# Fitting a nanobody to a CHRD domain-containing protein

How do you grip a surface whose chemistry changes from one residue to the next? Our target is a CHRD domain-containing protein from Alphaproteobacteria, and the site in question combines a loop of aspartate, glycine and prolines with strands and a helix that carry histidines, tryptophans and charged side chains. A binder has to cover the nonpolar parts without leaving polar groups buried and unpaired.

Here is the target: MNALSKAGLIGALASGAMLAGCATVEEAVVQKTAETYHATLTGAQETHGGDPDGYATAQLSVADRIDQVCYDINDIRNIGPITAIHIHRGAPGVDGPPVWTLKQANEGGWKDCTDKAEWMQDAFENHFRGFYVNIHTTEYPNGAIRGQFGD

And here is the starting nanobody: EVQLVESGGGLVRAGGSLRLSCAASLRYYSFEVLIMGWFRQDPGKEREFVAAISGDGSSTSYPDSVKGRFTISKDNARNAVYLQMNNLKPEDTAVYYCAVLSDGYYDPDYYNYWGQGTQVTVSS

Predicted structure:
Amino acid sequence: MNALSKAGLIGALASGAMLAGCATVEEAVVQKTAETYHATLTGAQETHGGDPDGYATAQLSVADRIDQVCYDINDIRNIGPITAIHIHRGAPGVDGPPVWTLKQANEGGWKDCTDKAEWMQDAFENHFRGFYVNIHTTEYPNGAIRGQFGD
Amino acid sequence: EVQLVESGGGLVRAGGSLRLSCAASLRYYSFEVLIMGWFRQDPGKEREFVAAISGDGSSTSYPDSVKGRFTISKDNARNAVYLQMNNLKPEDTAVYYCAVLSDGYYDPDYYNYWGQGTQVTVSS
């Protein structure tokens, strides 16, 4: 099983698809399940020092056909009060500006979706390589934990 | 993918005011998400933090040396950030740089994109 086959099955409930090519077969269905990309966040990945015990996971679900990206930040452990969560451009070990400021859901989780943003075209084409997520806390205002997206 | 151009520098007498502007040209970033800052530098010295502003403009930060005299502001519709400098002193003489933050507010190593700078000279 390769990394490309690890995509989540968001939207598997309605597996309609567009034709791949000329079209014309009754079940040449192009409607796709969302692709998913994962990051494991740790303090060691922060370039200037992070929270040594901190941990989280992050998932991006991408419905490429409708240009929608959803995030879900999970399993947050051993970090102090969160002040911000951002998705940034940057290779491993390289810092870059944020492209997305994440919002806490009304229920208290960190999940939301957006459509069409200026950074998304490049991200889709590169399967989110060169993007990372980090969590800022009151104790670690420059970033407590960081993780690179990929599969 | 980010280009920054400062303007508004010049010669001013102590006690005077200047307003610096920084225009951004962006690709693959939204200006309203970017955290912007101003730094200044004398020849032969390290860049000194002057001001920072959050993406939506709601939070600002200044060192004690300029607090109360300098005000950073941001116009997301115009892709511009400004520095209003009042009650200028000779020690404010420097090249002033606009910058985009990656992670930290106060350390120039956390800023990825810089303008070419604008000279401010305060005569006594």
């Amino acid at each position: 099983m390769n990394a490309l086959s690890k995509a989540g099955l968001i939207g598997a409930l309605a597996s309609g698809a567009m034709l791949a090519g000329c079209a014309t077969v009754e079940e040449a269905v192009v409607q796709k399940t969302a692709e998913t990309y994962h990051a494991t966040l740790t303090g060691a990945q922060e370039t200037h020092g992070g929270d040594p015990d901190g941990y989280a996971t992050a998932q991006l679900s991408v419905a490429d056909r409708i240009d929608q990206v959803c995030y879900d930040i999970n399993d947050i452990r051993n970090i102090g009060p969160i002040t911000a969560i951002h998705i940034h451009r940057g290779a491993p070990g390289v810092d870059g500006p944020p492209v997305w400021t994440l919002k806490q859901a009304n229920e208290g989780g960190w999940k939301d979706c957006t459509d069409k943003a200026e950074w998304m075209q490049d991200a889709f084409e590169n399967h989110f390589r060169g993007f990372y997520v980090n969590i800022h806390t009151t104790e670690y205002p420059n970033g407590a934990i960081r993780g690179q997206f990929g599969d | 993918e980010v280009q920054l151009v400062e303007s508004g520098g010049g010669l001013v007498r102590a006690g005077g005011s200047l307003r610096l502007s920084c225009a951004a040209s962006l690709r693959y970033y939204s200006f309203e998400v970017l955290i912007m800052g101003w730094f200044r530098q004398d020849p032969g010295k390290e860049r000194e933090f002057v001001a920072a502003i959050s993406g939506d403009g709601s939070s600002t930060s200044y060192p004690d040396s300029v607090k109360g005299r300098f005000t950073i502001s941001k116009d997301n519709a115009r892709n511009a950030v400004y520095l209003q400098m009042n009650n200028l002193k000779p020690e404010d003489t420097a090249v002033y740089y606009c910058a985009v933050l990656s992670d930290g507010y106060y350390d120039p190593d956390y800023y990825n994109y810089w303008g070419q700078g604008t000279q401010v000279t305060v005569s006594s």

Residues are numbered sequentially along each chain, not by an antibody numbering scheme. Every structure and binding effect here is computed, not measured, and may be mistaken.

The nanobody begins by meeting the target with its CDR1 and CDR3 loops. Each step makes one or more replacements in the best design so far, which we will call the working design, and is judged against it.

## S102L

We begin in CDR3 with S102L, and the predicted outcome for binding is a steep decline. The binder's Ser102 rests against Asp95 and Gly96 in the target's loop. With leucine there, the nanobody has no reliable placement, so we have no new contacts to inspect. Glycine lets a partner come very close to the backbone, and a branched leucine probably needs more room than that leaves. We keep the serine.

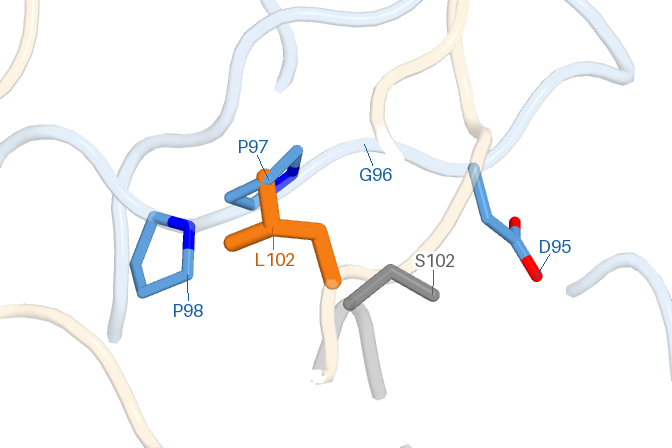
S102L is overlaid on the earlier pose, with the old side chain in gray, the new one in orange, and the target's Asp95, Gly96, Pro97 and Pro98 in blue. These views use one predicted model apiece and draw its polar contacts as dashes; the description keeps to bonds found in a majority of the models.

## S102L and Y113L

Once S102L and Y113L are made together, the modelled interaction is severely undermined. In the working design, Ser102 meets the target's Asp95 and Gly96, while Tyr113 lies against its Pro97. The variant's position is uncertain. Since S102L is already very damaging alone, we cannot tell what Y113L contributes, and neither is kept.

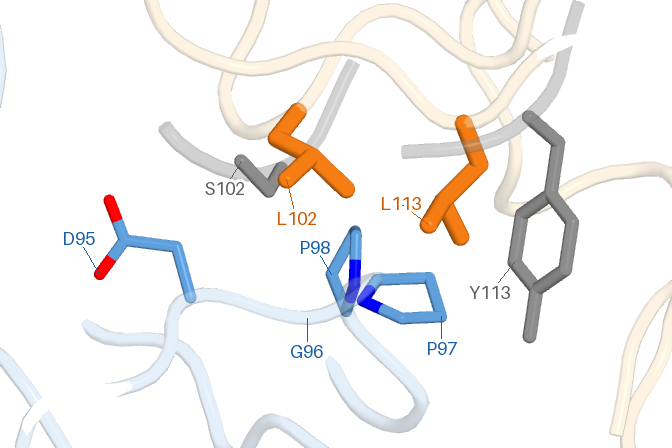
S102L and Y113L are shown beside the target's loop from Asp95 to Pro98.

## Y29K and S30D

Following Y29K and S30D in CDR1, the nanobody is predicted to bind far more weakly. Its Tyr29 spans the target's Arg89, Pro97 and Val99, whereas Ser30 has no consistent partner. No dependable arrangement emerges for the variant. Giving up an aromatic ring and bringing a positive charge near arginine is a plausible cause, although the new aspartate could also be responsible. Both replacements are dropped.

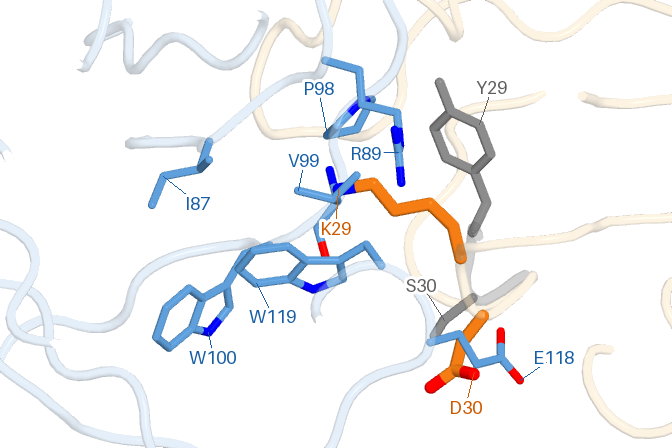
Y29K and S30D are overlaid on the earlier pose, near target residues including Arg89, Val99 and Trp119.

## V100M

Next the binder receives V100M, and the computed result is a large loss of binding. Val100, near the start of CDR3, sits against the target's Pro97, and the methionine variant cannot be placed with confidence. Both side chains are nonpolar, which suggests a problem of shape: methionine is longer and more flexible than valine. Valine stays.

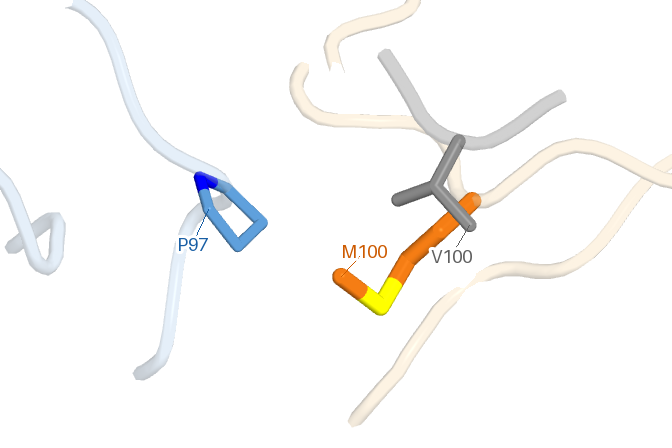
V100M is shown with the target's Pro97.

## D103N

With D103N in place, the predicted interaction is preserved at about the level of the working design. The binder's Asp103 hydrogen bonds to the target's Asn134, but also sits near the negative charges of Glu46 and Asp95. Asparagine loses that bond and only brushes the target's Asp95, His136 and Asn142. Relief from repulsion may roughly cancel the lost bond. With no clear gain, we retain aspartate.

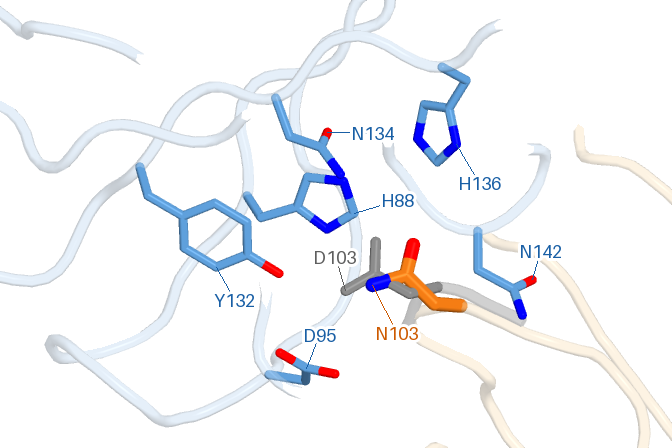
D103N is shown among the target's His88, Asp95, Tyr132, Asn134, His136 and Asn142.

## N112F

After N112F, the nanobody is expected to bind more weakly. Its Asn112 hydrogen bonds to the backbone of the target's Asp95 and lies along Gly96 and Pro97. Phenylalanine covers the same stretch, but its ring cannot make that bond.

The neighbours respond too. The binder's Ser102 loses its hold on Asp95 and Gly96, while its Asp103 gains a hydrogen bond to the target's His88 and is no longer close to Glu46. The losses along the loop seem to outweigh these benefits, and asparagine remains.

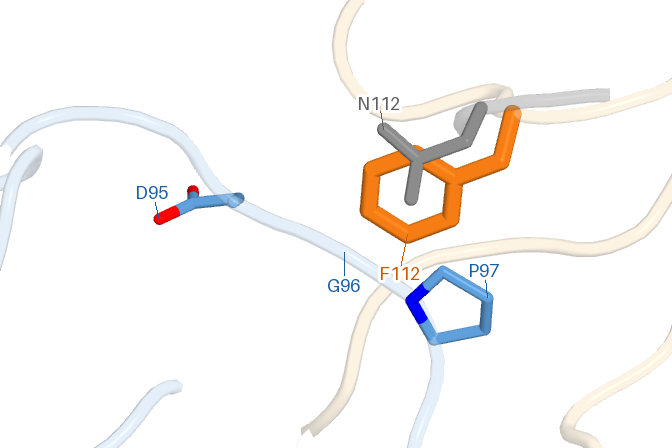
N112F is shown with the target's Asp95, Gly96 and Pro97.

## L34N

Back in CDR1 we make L34N, and the prediction is a sharp decline in binding. The binder's Leu34 only grazes the target's Pro97 and Pro98, yet the variant has no well-defined position on the target. Such light contacts do not explain so large an effect. Perhaps leucine supports the nanobody's own loop structure. We keep it.

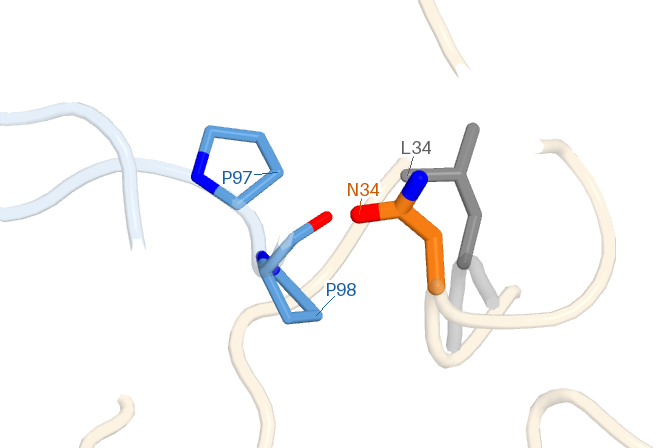
L34N is overlaid on the earlier pose beside the target's Pro97 and Pro98.

## Y113I

Once Y113I is made, the computed interaction is greatly weakened. The binder's Tyr113 leans on the target's Pro97, and the isoleucine variant gives no trustworthy picture of the complex. Aromatic faces pair well with the slightly polarized C–H bonds of a proline ring, so being nonpolar may not be enough here. Tyrosine is retained.

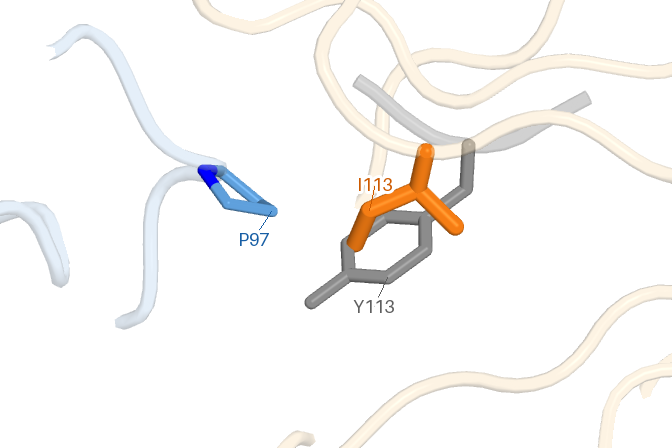
Y113I is shown next to the target's Pro97.

## S102L and N112L

Following S102L and N112L, the nanobody is predicted to hold the target much more weakly. Both original residues lie along the target's Asp95 and Gly96, with Asn112 bonding to the backbone and also reaching Pro97. Leucine side chains cannot hydrogen bond, and where they would sit is unresolved. S102L could account for the loss by itself, so this tells us little about N112L. Neither goes forward.

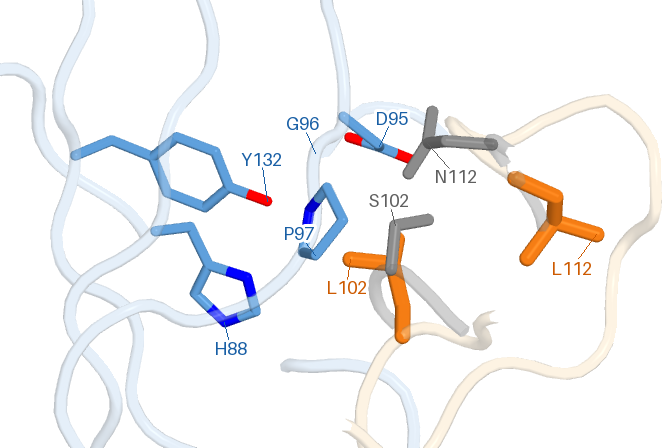
S102L and N112L are overlaid on the earlier pose with the target's His88, Asp95, Gly96, Pro97 and Tyr132.

## S102K

The next replacement is S102K, and the modelled outcome is a large drop in binding. You might expect lysine to pair with the target's Asp95, which the binder's serine touches along with Gly96, but no convincing complex appears. Leucine and lysine differ in charge and share a greater bulk, so limited space is the simplest inference covering both. Serine stays.

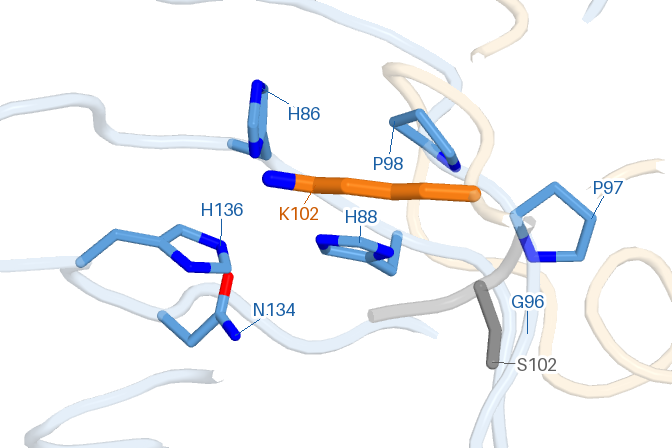
S102K is overlaid on the earlier pose among target residues including His86, His88, Gly96 and Pro97.

## V100L

With V100L made, the predicted interaction is badly undermined. The binder's valine contacts the target's Pro97, while the leucine variant cannot be reliably positioned. Leucine adds just one carbon and moves the branch point outward. Taken with the methionine result, that suggests a snug fit with little tolerance for extra length. Our working design is still the starting sequence.

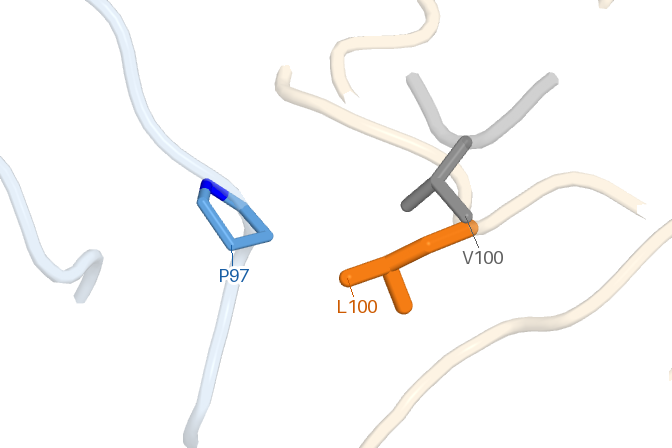
V100L is shown beside the target's Pro97.

## Y110Q

Following Y110Q in CDR3, the nanobody is predicted to bind more strongly. Its Tyr110 rests on the target's His48 and Asn142, whereas glutamine makes only glancing contact with His48 and Asp95. Elsewhere, the binder's Val33 loses contact with the target's Pro98, and its Asp103 loses the hydrogen bond to Asn134.

These thinner contacts do not explain the gain. A smaller, flexible side chain may simply be easier to accommodate in this polar area. Y110Q enters the working design.

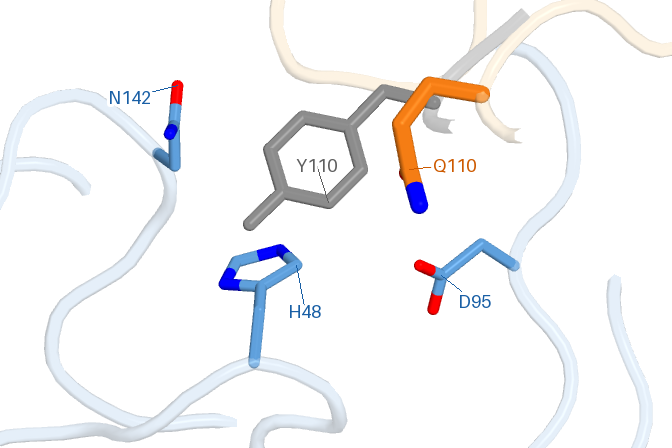
Y110Q is shown with the target's His48, Asp95 and Asn142.

## V33Y

Now CDR1 receives V33Y, and the computed outcome for binding is an improvement. In the working design, Val33 reaches only the target's Val99. Tyrosine keeps that contact and extends to Trp100 and Thr101 on the strand and Trp119 on the helix. Its broad ring probably covers largely nonpolar surface that valine is too short to reach. We carry V33Y forward along with Y110Q.

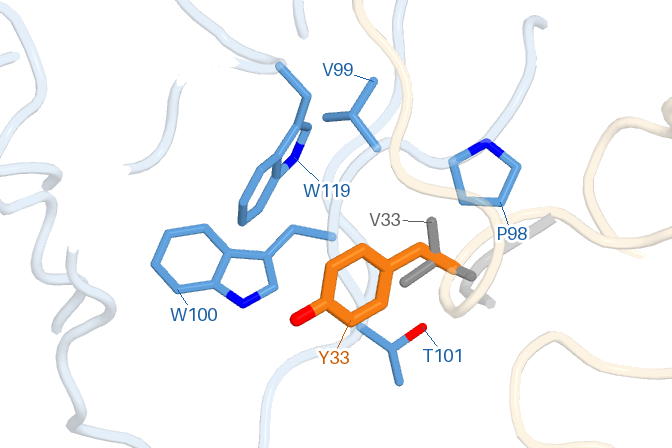
V33Y is shown with the target's Pro98, Val99, Trp100, Thr101 and Trp119.

## Y105M and Y111V

Once Y105M and Y111V are made in CDR3, the modelled interaction is strengthened. The binder's Tyr105 contacts the target's His48, and methionine lies against both His48 and Asn142. At binder position 111, neither tyrosine nor valine has a lasting target contact.

A pliable methionine may fit this surface better, but valine could also help by influencing the shape of CDR3. Neither is tested alone, so the gain belongs to the pair, and both join the working design.

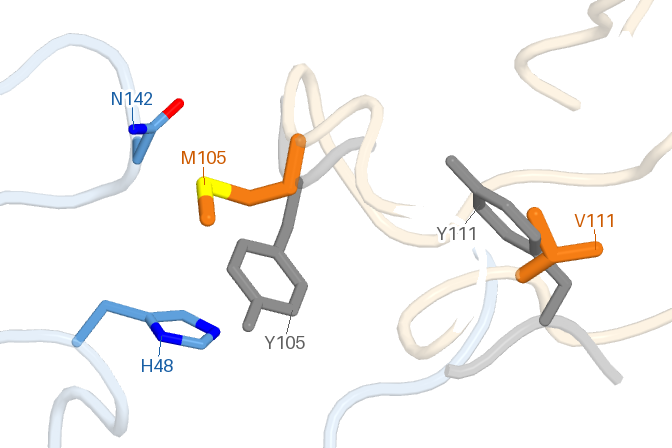
Y105M and Y111V are shown with the target's His48 and Asn142.

## G104N

After G104N, the nanobody is expected to bind about as strongly as before. Its Gly104 skims the target's Asn142, and asparagine adds only a faint touch on Pro141. Meanwhile, a hydrogen bond that the working design now has, from its Asp103 to the target's His88, disappears. There seems to be room for this side chain but little benefit, so glycine remains.

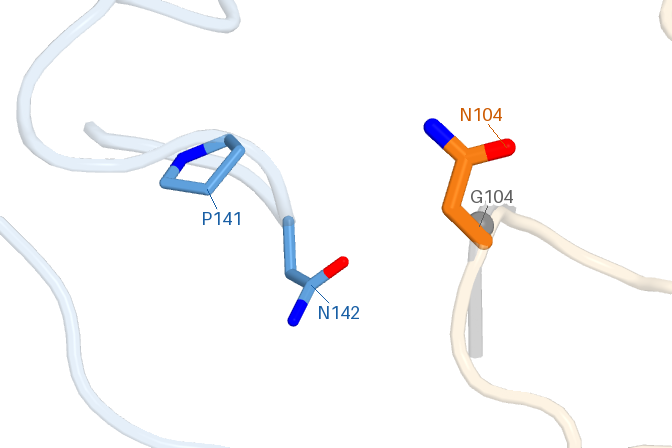
G104N is shown near the target's Pro141 and Asn142.

## Y33K

We change the binder by Y33K, and the predicted outcome is a major decline. Tyr33 covers the target's Val99, Trp100, Thr101 and Trp119, and with lysine the binding arrangement becomes uncertain. Lysine can interact favorably with tryptophan rings, but here the cost of removing water from its charge may dominate. That would fit the order we see, with tyrosine ahead of the small, nonpolar valine, and only lysine unsettling the complex. Tyrosine stays.

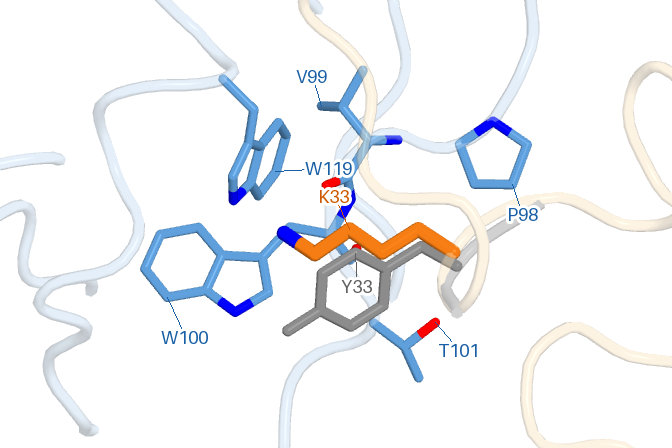
Y33K is overlaid on the earlier pose with the target's Pro98, Val99, Trp100, Thr101 and Trp119.

## Y28V and Q110S

With Y28V and Q110S made together, the computed interaction is weakened. The binder's Tyr28 makes a backbone hydrogen bond to the target's Arg89 and lies against Asp122. Valine still touches Arg89 but has neither of those interactions. The binder's Gln110, by now settled against the target's His48, becomes a serine with no regular partner. Both shorter side chains give up contacts, so either could contribute, and we keep neither.

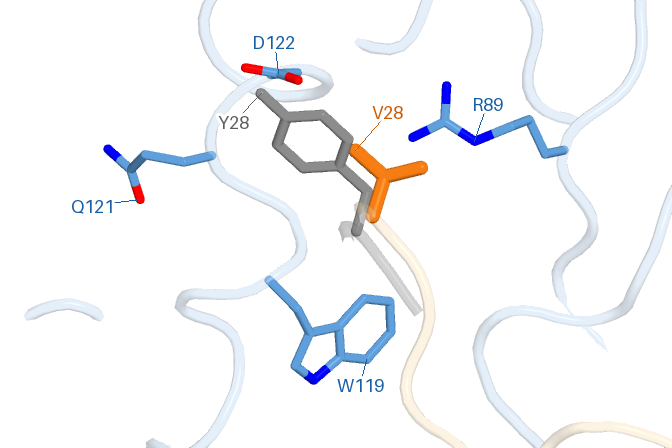
Y28V is shown with the target's Arg89, Trp119, Gln121 and Asp122.

## Y106H

Following Y106H, predicted binding is about as strong as in the working design. Neither tyrosine nor histidine at this CDR3 position consistently meets the target, which probably explains the tolerance. The hydrogen bond from the binder's Asp103 to the target's His88 is lost again without evident cost. The replacement is not adopted.

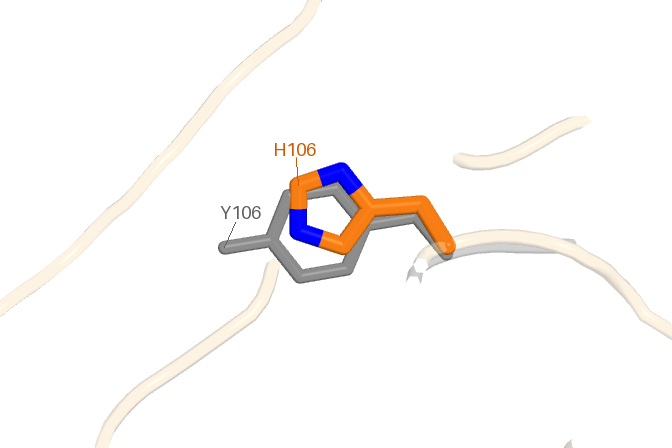
Y106H is shown with no target residue near enough to be drawn.

## The design with V33Y, Y105M, Y110Q and Y111V

The best design overall carries V33Y, Y105M, Y110Q and Y111V. It is predicted to bind far better than the starting nanobody, and its interface is modelled with confidence.

Here is its sequence: EVQLVESGGGLVRAGGSLRLSCAASLRYYSFEYLIMGWFRQDPGKEREFVAAISGDGSSTSYPDSVKGRFTISKDNARNAVYLQMNNLKPEDTAVYYCAVLSDGMYDPDQVNYWGQGTQVTVSS

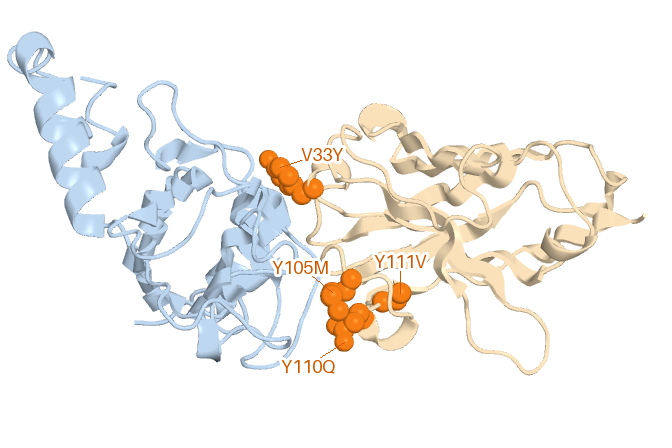
The whole final complex is shown with the target in pale blue, the binder in pale orange, and the side chains that differ from the start as orange spheres.

## What this target wants from a binder

The predictions favor a close fit around the target's loop from Asp95 to Pro98. The binder surrounds Pro97 with the aromatic Tyr29 and Tyr113 and the compact Val100. It approaches Gly96 with the small Ser102, and uses the amide of Asn112 to hydrogen bond to the backbone of Asp95.

Beside that loop, they favor a broad aromatic side chain at binder position 33, reaching from the target's Val99 to Trp119. Near the target's His48, they prefer glutamine to tyrosine at binder position 110, and they support Met105 and Val111 as a pair. The binder's Tyr28 is worth retaining beside the target's Arg89 and Asp122, although, like Tyr29, it is never replaced alone. Its Asp103 ends up hydrogen bonded to the target's His88 and His136, but the His88 bond appears dispensable, and positions 103, 104 and 106 each tolerate the one replacement tried.

As for what to avoid in the binder, the predictions argue against longer side chains at positions 100 and 102, phenylalanine at 112, isoleucine at 113, lysine at 33 and asparagine in place of Leu34. They favor preserving the fit around the target's glycine and prolines, and seeking gains on the surfaces to either side.